Designing a minibinder for a Haloarculaceae death domain-containing protein

The target is a death domain-containing protein from Haloarculaceae, possibly one domain of it.

Target sequence: MDPLTPFDDDLIEQAAAEAGLDAVTLRERLVDHHDHAATTPGIDELVMEWRRFLPYEPLVERTADAYLLAVESSIWTEFGQQLSLSDTELRAIKSVHDAQARRVVDGSNFDGYDAMVLRR

Starting binder sequence: MPLTLEEKFQAMARRIIRRYRPKYDPLFRPLTEEELAEIKKGPTAFSAYKVVYKIVERRIREEERRRQ

In silico complex, binder last:
Amino acid sequence: MDPLTPFDDDLIEQAAAEAGLDAVTLRERLVDHHDHAATTPGIDELVMEWRRFLPYEPLVERTADAYLLAVESSIWTEFGQQLSLSDTELRAIKSVHDAQARRVVDGSNFDGYDAMVLRR
Amino acid sequence: MPLTLEEKFQAMARRIIRRYRPKYDPLFRPLTEEELAEIKKGPTAFSAYKVVYKIVERRIREEERRRQ
Repeated sequence: MDPLTPFDDDLIEQAAAEAGLDAVTLRERLVDHHDHAATTPGIDELVMEWRRFLPYEPLVERTADAYLLAVESSIWTEFGQQLSLSDTELRAIKSVHDAQARRVVDGSNFDGYDAMVLRR
Repeated sequence: MPLTLEEKFQAMARRIIRRYRPKYDPLFRPLTEEELAEIKKGPTAFSAYKVVYKIVERRIREEERRRQ
């Protein structure tokens, strides 16, 4: 399954244009984020462990294609550091996740947190 | 009472073994003070999880070596 299945192509194109990034580059960075999340030992297990570890409920919604998560901004910052993303790349990735999550659920579900969308 | 941070890491390590290497579950011993300190160096729930996973894999590789 394509790791970008949860994302609408128009949202990726819009975020790339707004960031001044090539859309192919942004797609590659989105895949890099997904693959990094999946390296230990997989997305289902990561979500399960976050639900047990965090002092709040991170799982906002589960669809056929995705987990929609509310995460602390420090988790996104750490992904950016571990993947050596520029600030522009990190902001663009975060904006795609946020925009896609808000197409699925009301944005108030993410108040105080950042959205993260992981393919299931 | 809610679990302490260290108790959460102990439970996390046990769940990783049970899911991926279940034949090693009977051999599970509590994480040592050194291992817990290693996990606590991780700044987020994501990095802490990765360190717990690394520790579990290291323990299993050591046990596999002993059985050869």

All structures and outcomes here are computed predictions, and none is a measurement.

1. Does the binder bind better with F9L and F46Q? Result: No, it is predicted to bind worse than the reference, meaning the best design so far, here the starting binder. In helix 1, binder F9 touches target F53. In helix 4, binder F46 sits among target H36, A37, L46, W50 and F79. Polar glutamine probably suits that largely hydrophobic pocket poorly, but the design cannot be placed reliably, and neither edit is tested alone.

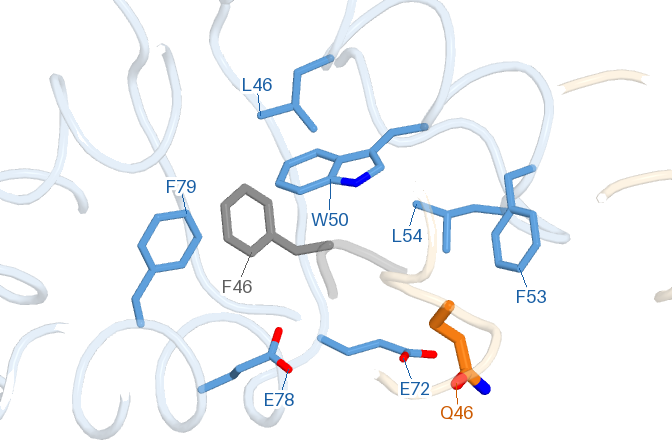
F46Q near target L46, W50 and F79, laid onto the earlier design's pose, with the old side chain gray, the new one orange and target residues blue. Only one of the repeated predictions is pictured each time, with dashes for its possible hydrogen bonds; the text counts only contacts that most of the models share.

2. Any binding penalty from T44L? Result: Yes, a predicted penalty. The binder's loop residue T44 lies against target S74, I75 and E78 and hydrogen-bonds to E78. Leucine is bulkier and has no hydroxyl for that bond, a plausible cause, though its placement is uncertain. The reference stays.

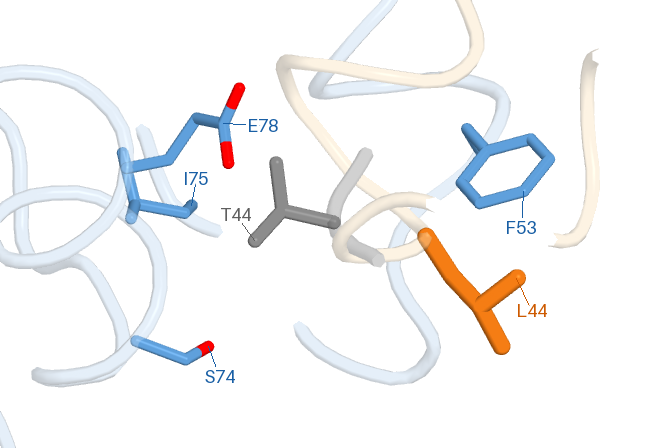
T44L with target S74, I75 and E78.

3. Any binding benefit from R15V and Y49D? Result: None. The pair is a large predicted liability and is dropped. Binder R15, in helix 1, forms a salt bridge with target E49. Binder Y49, in helix 4, covers target T40, P41, L46 and E49 and hydrogen-bonds to the T40 backbone. No dependable pose emerges, but removing a positive charge and adding a negative one beside target E49 could both hurt.

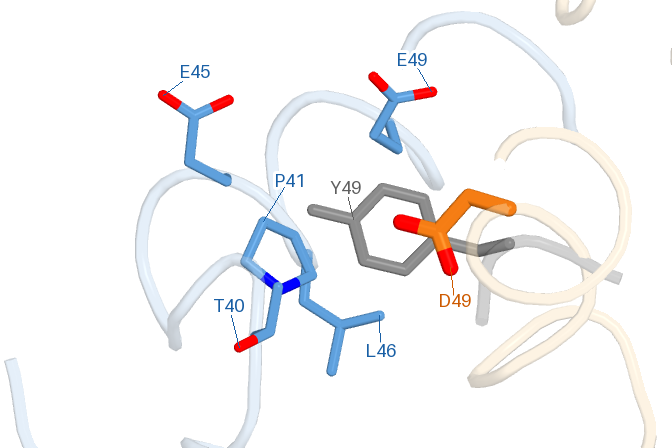
Y49D with target T40, P41, L46 and E49.

4. Do L5E and F9E help or hurt? Result: They are predicted to hurt, and neither is kept. Binder L5 and F9 both rest against target F53 from helix 1. Charged glutamates are likely poor partners for that aromatic ring, although the model cannot settle where they sit.

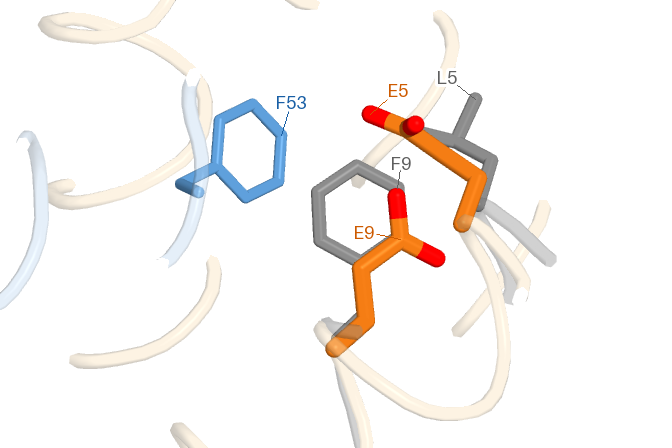
L5E and F9E with target F53.

5. Does the binder bind better with A45E and F46Y? Result: No, predicted binding is worse, so the reference stands. Binder A45, in helix 4, touches target F53, and binder F46 occupies the pocket by target W50. Both edits bring polar groups to hydrophobic contacts, which may be the cost. The new pose is uncertain, and the effects cannot be separated.

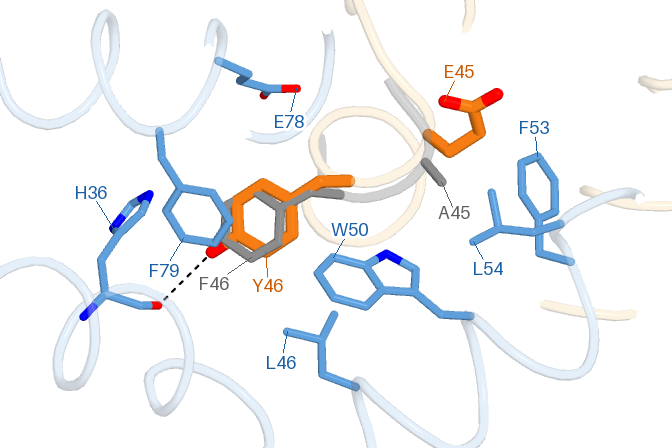
F46Y and A45E with target L46, W50, F53 and F79.

6. Any binding penalty from K8W and R15Y? Result: Yes, a large predicted penalty, and both are discarded. Binder K8, in helix 1, touches target F53 and hydrogen-bonds to its backbone. Binder R15 pairs with target E49 while leaning on the like-charged R52. Bulky, neutral rings probably cannot reproduce these polar contacts, though there is no trustworthy pose to check.

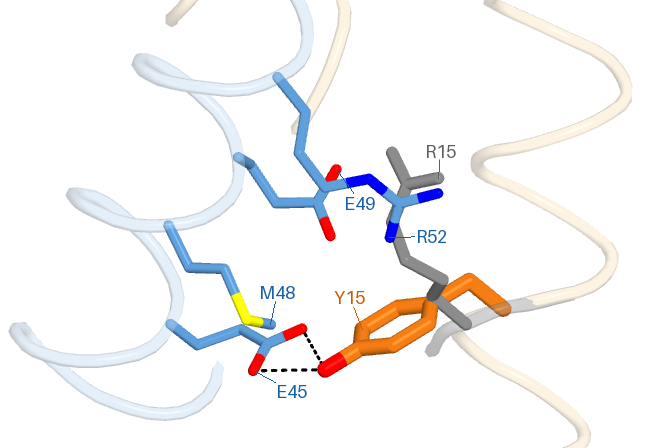
R15Y with target E45, M48, E49 and R52.

7. Any binding benefit from T44S? Result: None. It is a predicted liability and is left behind. Serine keeps a hydroxyl that could reach target E78 but lacks threonine's methyl group. Its contacts are unresolved, yet taken with T44L, this suggests that the site by target S74 and I75 favors both threonine's shape and its hydroxyl.

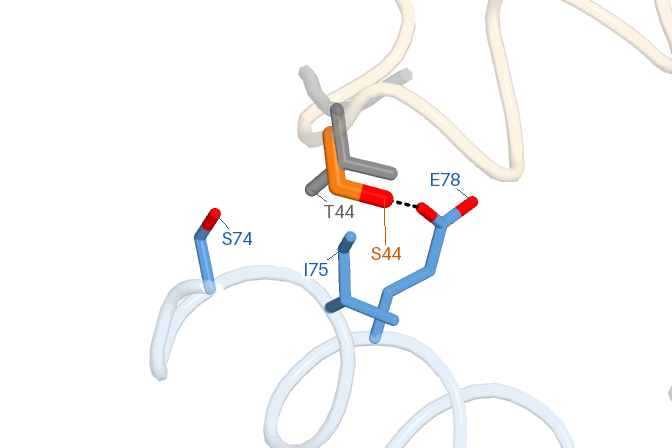
T44S with target S74, I75 and E78.

8. Do I16L and Y49F help or hurt? Result: They help greatly in the prediction, and this design becomes the reference. In helix 1, binder I16 has no steady contact, and L16 only grazes target E49. Binder F49 gives up tyrosine's contacts with target T40, keeps P41, L46 and E49, and adds E45. Elsewhere, binder A45 gains a backbone hydrogen bond to target W50. A ring without the hydroxyl may seat better, but the credit belongs to the pair.

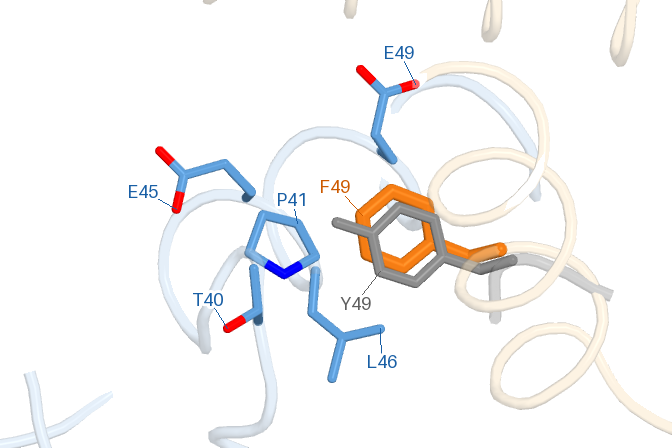
Y49F with target T40, P41, E45, L46 and E49.

9. Does the binder bind better with F49T? Result: No, it is predicted to bind far worse, so F49 stays. Threonine still touches target L46 and E49 but loses P41 and E45. It appears too short to span the surface that the ring covers.

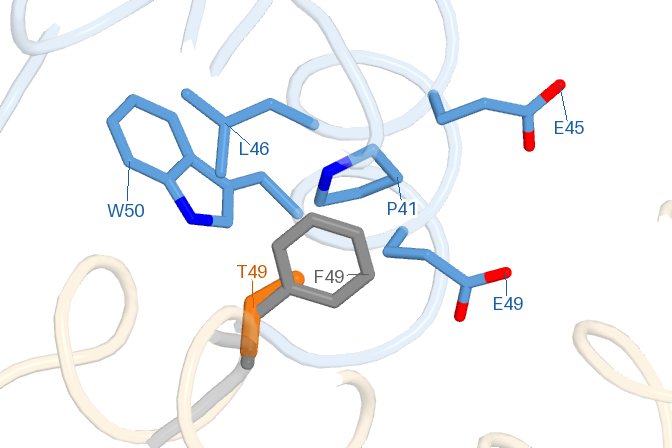
F49T with target P41, E45, L46 and E49.

10. Any binding penalty from A45P? Result: Yes, a predicted penalty, so A45 stays. Alanine touches target W50 and F53, and its backbone hydrogen-bonds to W50. Proline keeps F53 and reaches target L54 and I75, but loses both W50 interactions. The added hydrophobic contacts apparently do not make up for them.

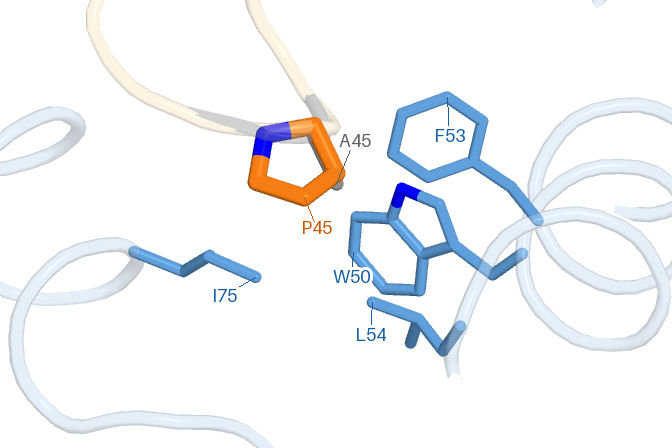
A45P with target W50, F53, L54 and I75.

11. Any binding benefit from F9L and F46W? Result: Yes, a predicted benefit, making this the new reference. Binder L9 touches target F53 as F9 does. Binder W46 keeps all of phenylalanine's pocket contacts, adds target E78 and hydrogen-bonds to target Q82. The larger ring and its NH group plausibly explain the gain, though W46 is not tested alone.

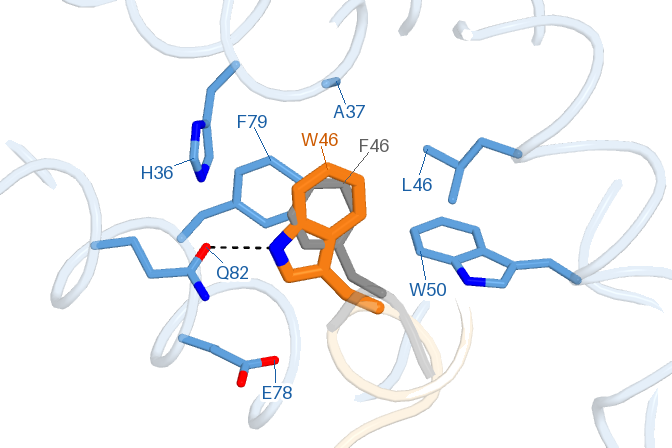
F46W with target H36, W50, E78, F79 and Q82.

12. Do L16I and Y53N help or hurt? Result: They are predicted to hurt, and neither is kept. Binder L16 brushes target P41, while I16 makes no lasting contact. In helix 4, binder Y53 lies on target T40 and P41, but the smaller N53 reaches only P41. Thinner coverage of this target loop may be responsible, along with the hydrogen bond lost between binder S47's side chain and target E78.

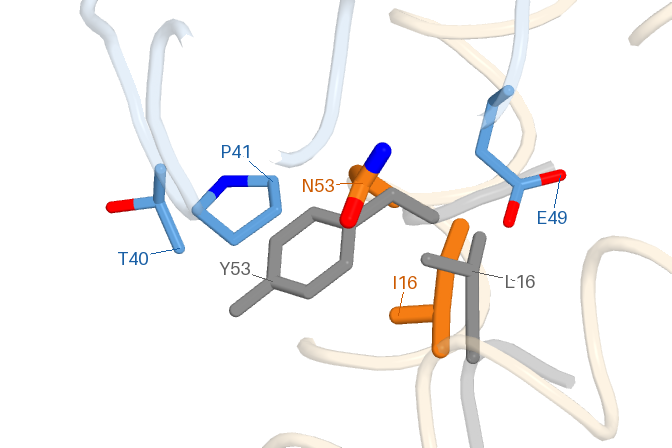
Y53N and L16I with target T40, P41 and E49.

13. Does the binder bind better with K50Q? Result: No, predicted binding is worse, so K50 stays. From helix 4, this lysine hydrogen-bonds to the backbone of target T39 and T40 and to the T39 side chain. Glutamine bonds to target Q82 instead. Lysine's reach and charged tip seem better suited to holding the loop.

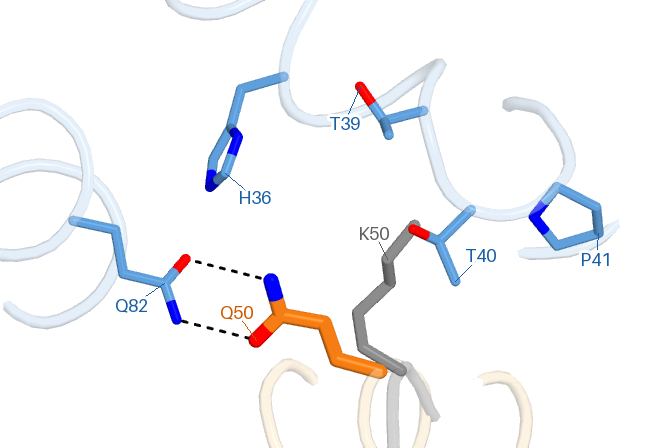
K50Q with target T39, T40 and Q82.

14. Any binding penalty from F49M? Result: Yes, a large predicted penalty, and the edit is dropped. Methionine retains target P41, L46 and E49 but loses E45, and binder S47 loses its backbone hydrogen bond to target E78. As with threonine, the loss suggests that this surface favors a broad, flat ring. Hydrophobicity alone seems insufficient.

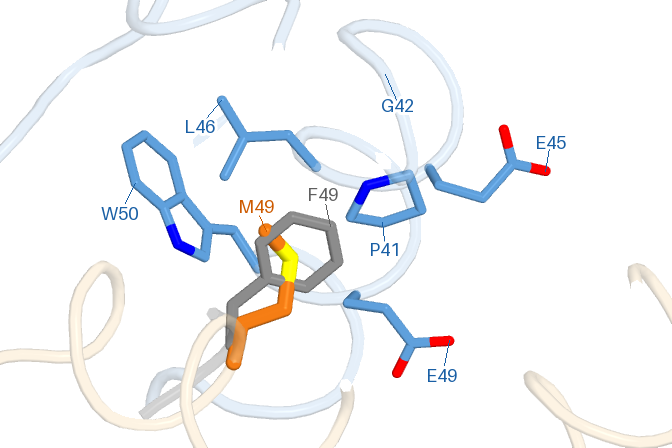
F49M with target P41, E45, L46 and E49.

15. Any binding benefit from A48I? Result: Yes, a predicted benefit, and this design takes over as the reference. Binder A48, in helix 4, hardly reaches target F53, whereas isoleucine sits against the ring. The larger hydrophobic side chain probably fills a gap, and the gain comes even though binder L9 loses its own contact with F53.

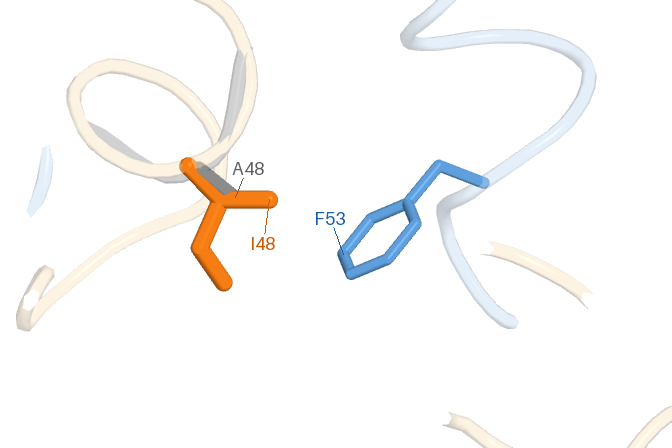
A48I with target F53.

16. Does T44L help or hurt in this reference? Result: It hurts badly in the prediction, so T44 stays. Threonine still nestles against target S74, I75 and E78 and hydrogen-bonds to E78, while the leucine design again has no reliable placement. The gains elsewhere do not appear to replace this anchor.

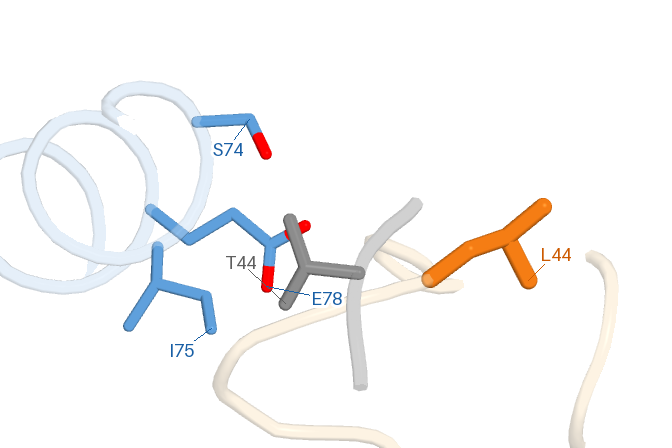
T44L with target S74, I75 and E78.

17. Does the binder bind better with M12F and I48V? Result: No, it is predicted to bind far worse, and the reference holds. Binder M12, in helix 1, touches target E49 and F53, but F12 keeps only E49. Binder V48 still meets F53 with a smaller side chain. Poorer enclosure of F53 may explain the loss, though binder S47 and K50 also lose hydrogen bonds and neither edit is isolated.

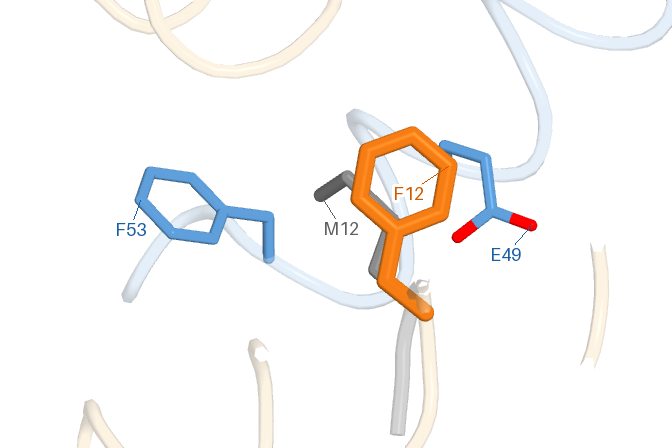
M12F with target E49 and F53.

18. Any binding penalty from R19V and P43K? Result: Yes, a predicted penalty, so both are dropped. Binder R19, in helix 1, forms a salt bridge with target E45, and the binder's loop residue P43 touches target E78. Neither replacement holds a steady contact, even with lysine's charge opposite to that of E78. Binder K50 also loses its bonds to target T39 and T40. Any of these losses could contribute.

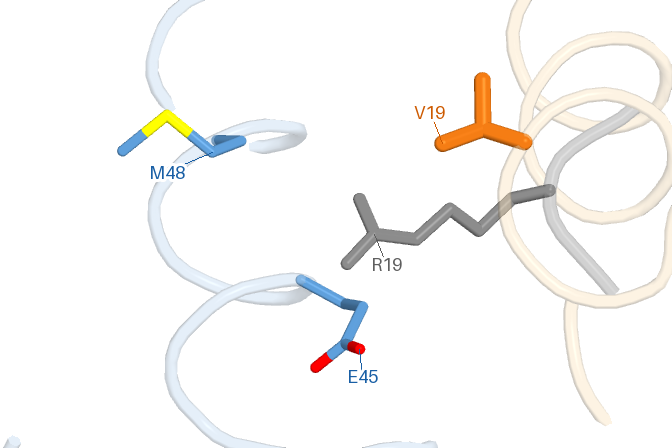
R19V with target E45 and M48.

The best design overall is design 15, which carries F9L, I16L, F46W, A48I and Y49F. It is predicted to bind far better than the starting binder, with a confidently modelled interface.

Final binder sequence: MPLTLEEKLQAMARRLIRRYRPKYDPLFRPLTEEELAEIKKGPTAWSIFKVVYKIVERRIREEERRRQ

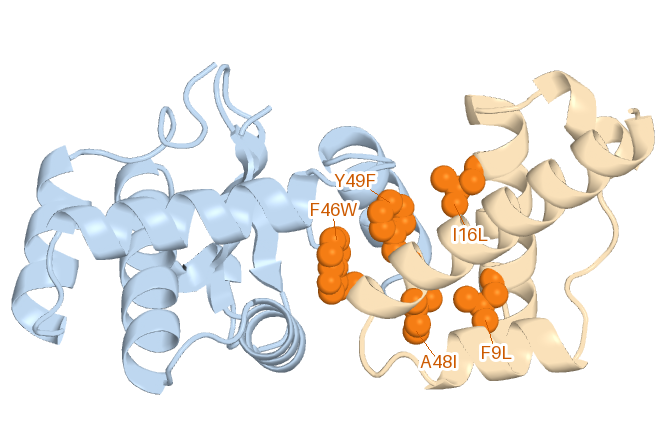
The final complex, with the target pale blue, the binder pale orange and the side chains that differ from the start as orange spheres.

For this target, the predictions favor a hydrophobic center built on two binder rings in helix 4. These are tryptophan at 46, in the pocket by target W50 and F79, and phenylalanine at 49, across target P41, E45, L46 and E49. They also favor surrounding target F53 with binder L5, M12, A45 and I48, with alanine at 45 preserving the backbone bond to target W50.

Around that center, the favored design has specific polar partners. Binder T44 and S47 hydrogen-bond to target E78, and binder K8 to the target F53 backbone. Binder K50 holds the target's T39 and T40, with binder Y53 covering the same loop. Binder R15 and R19 pair with target E49 and E45.

The predictions argue against leucine or serine at binder position 44, proline at 45, threonine or methionine at 49, and glutamine at 50. Less certainly, since the edits come in pairs, they disfavor acids beside target F53 or E49, glutamine or tyrosine at binder position 46, and removing either of those arginines.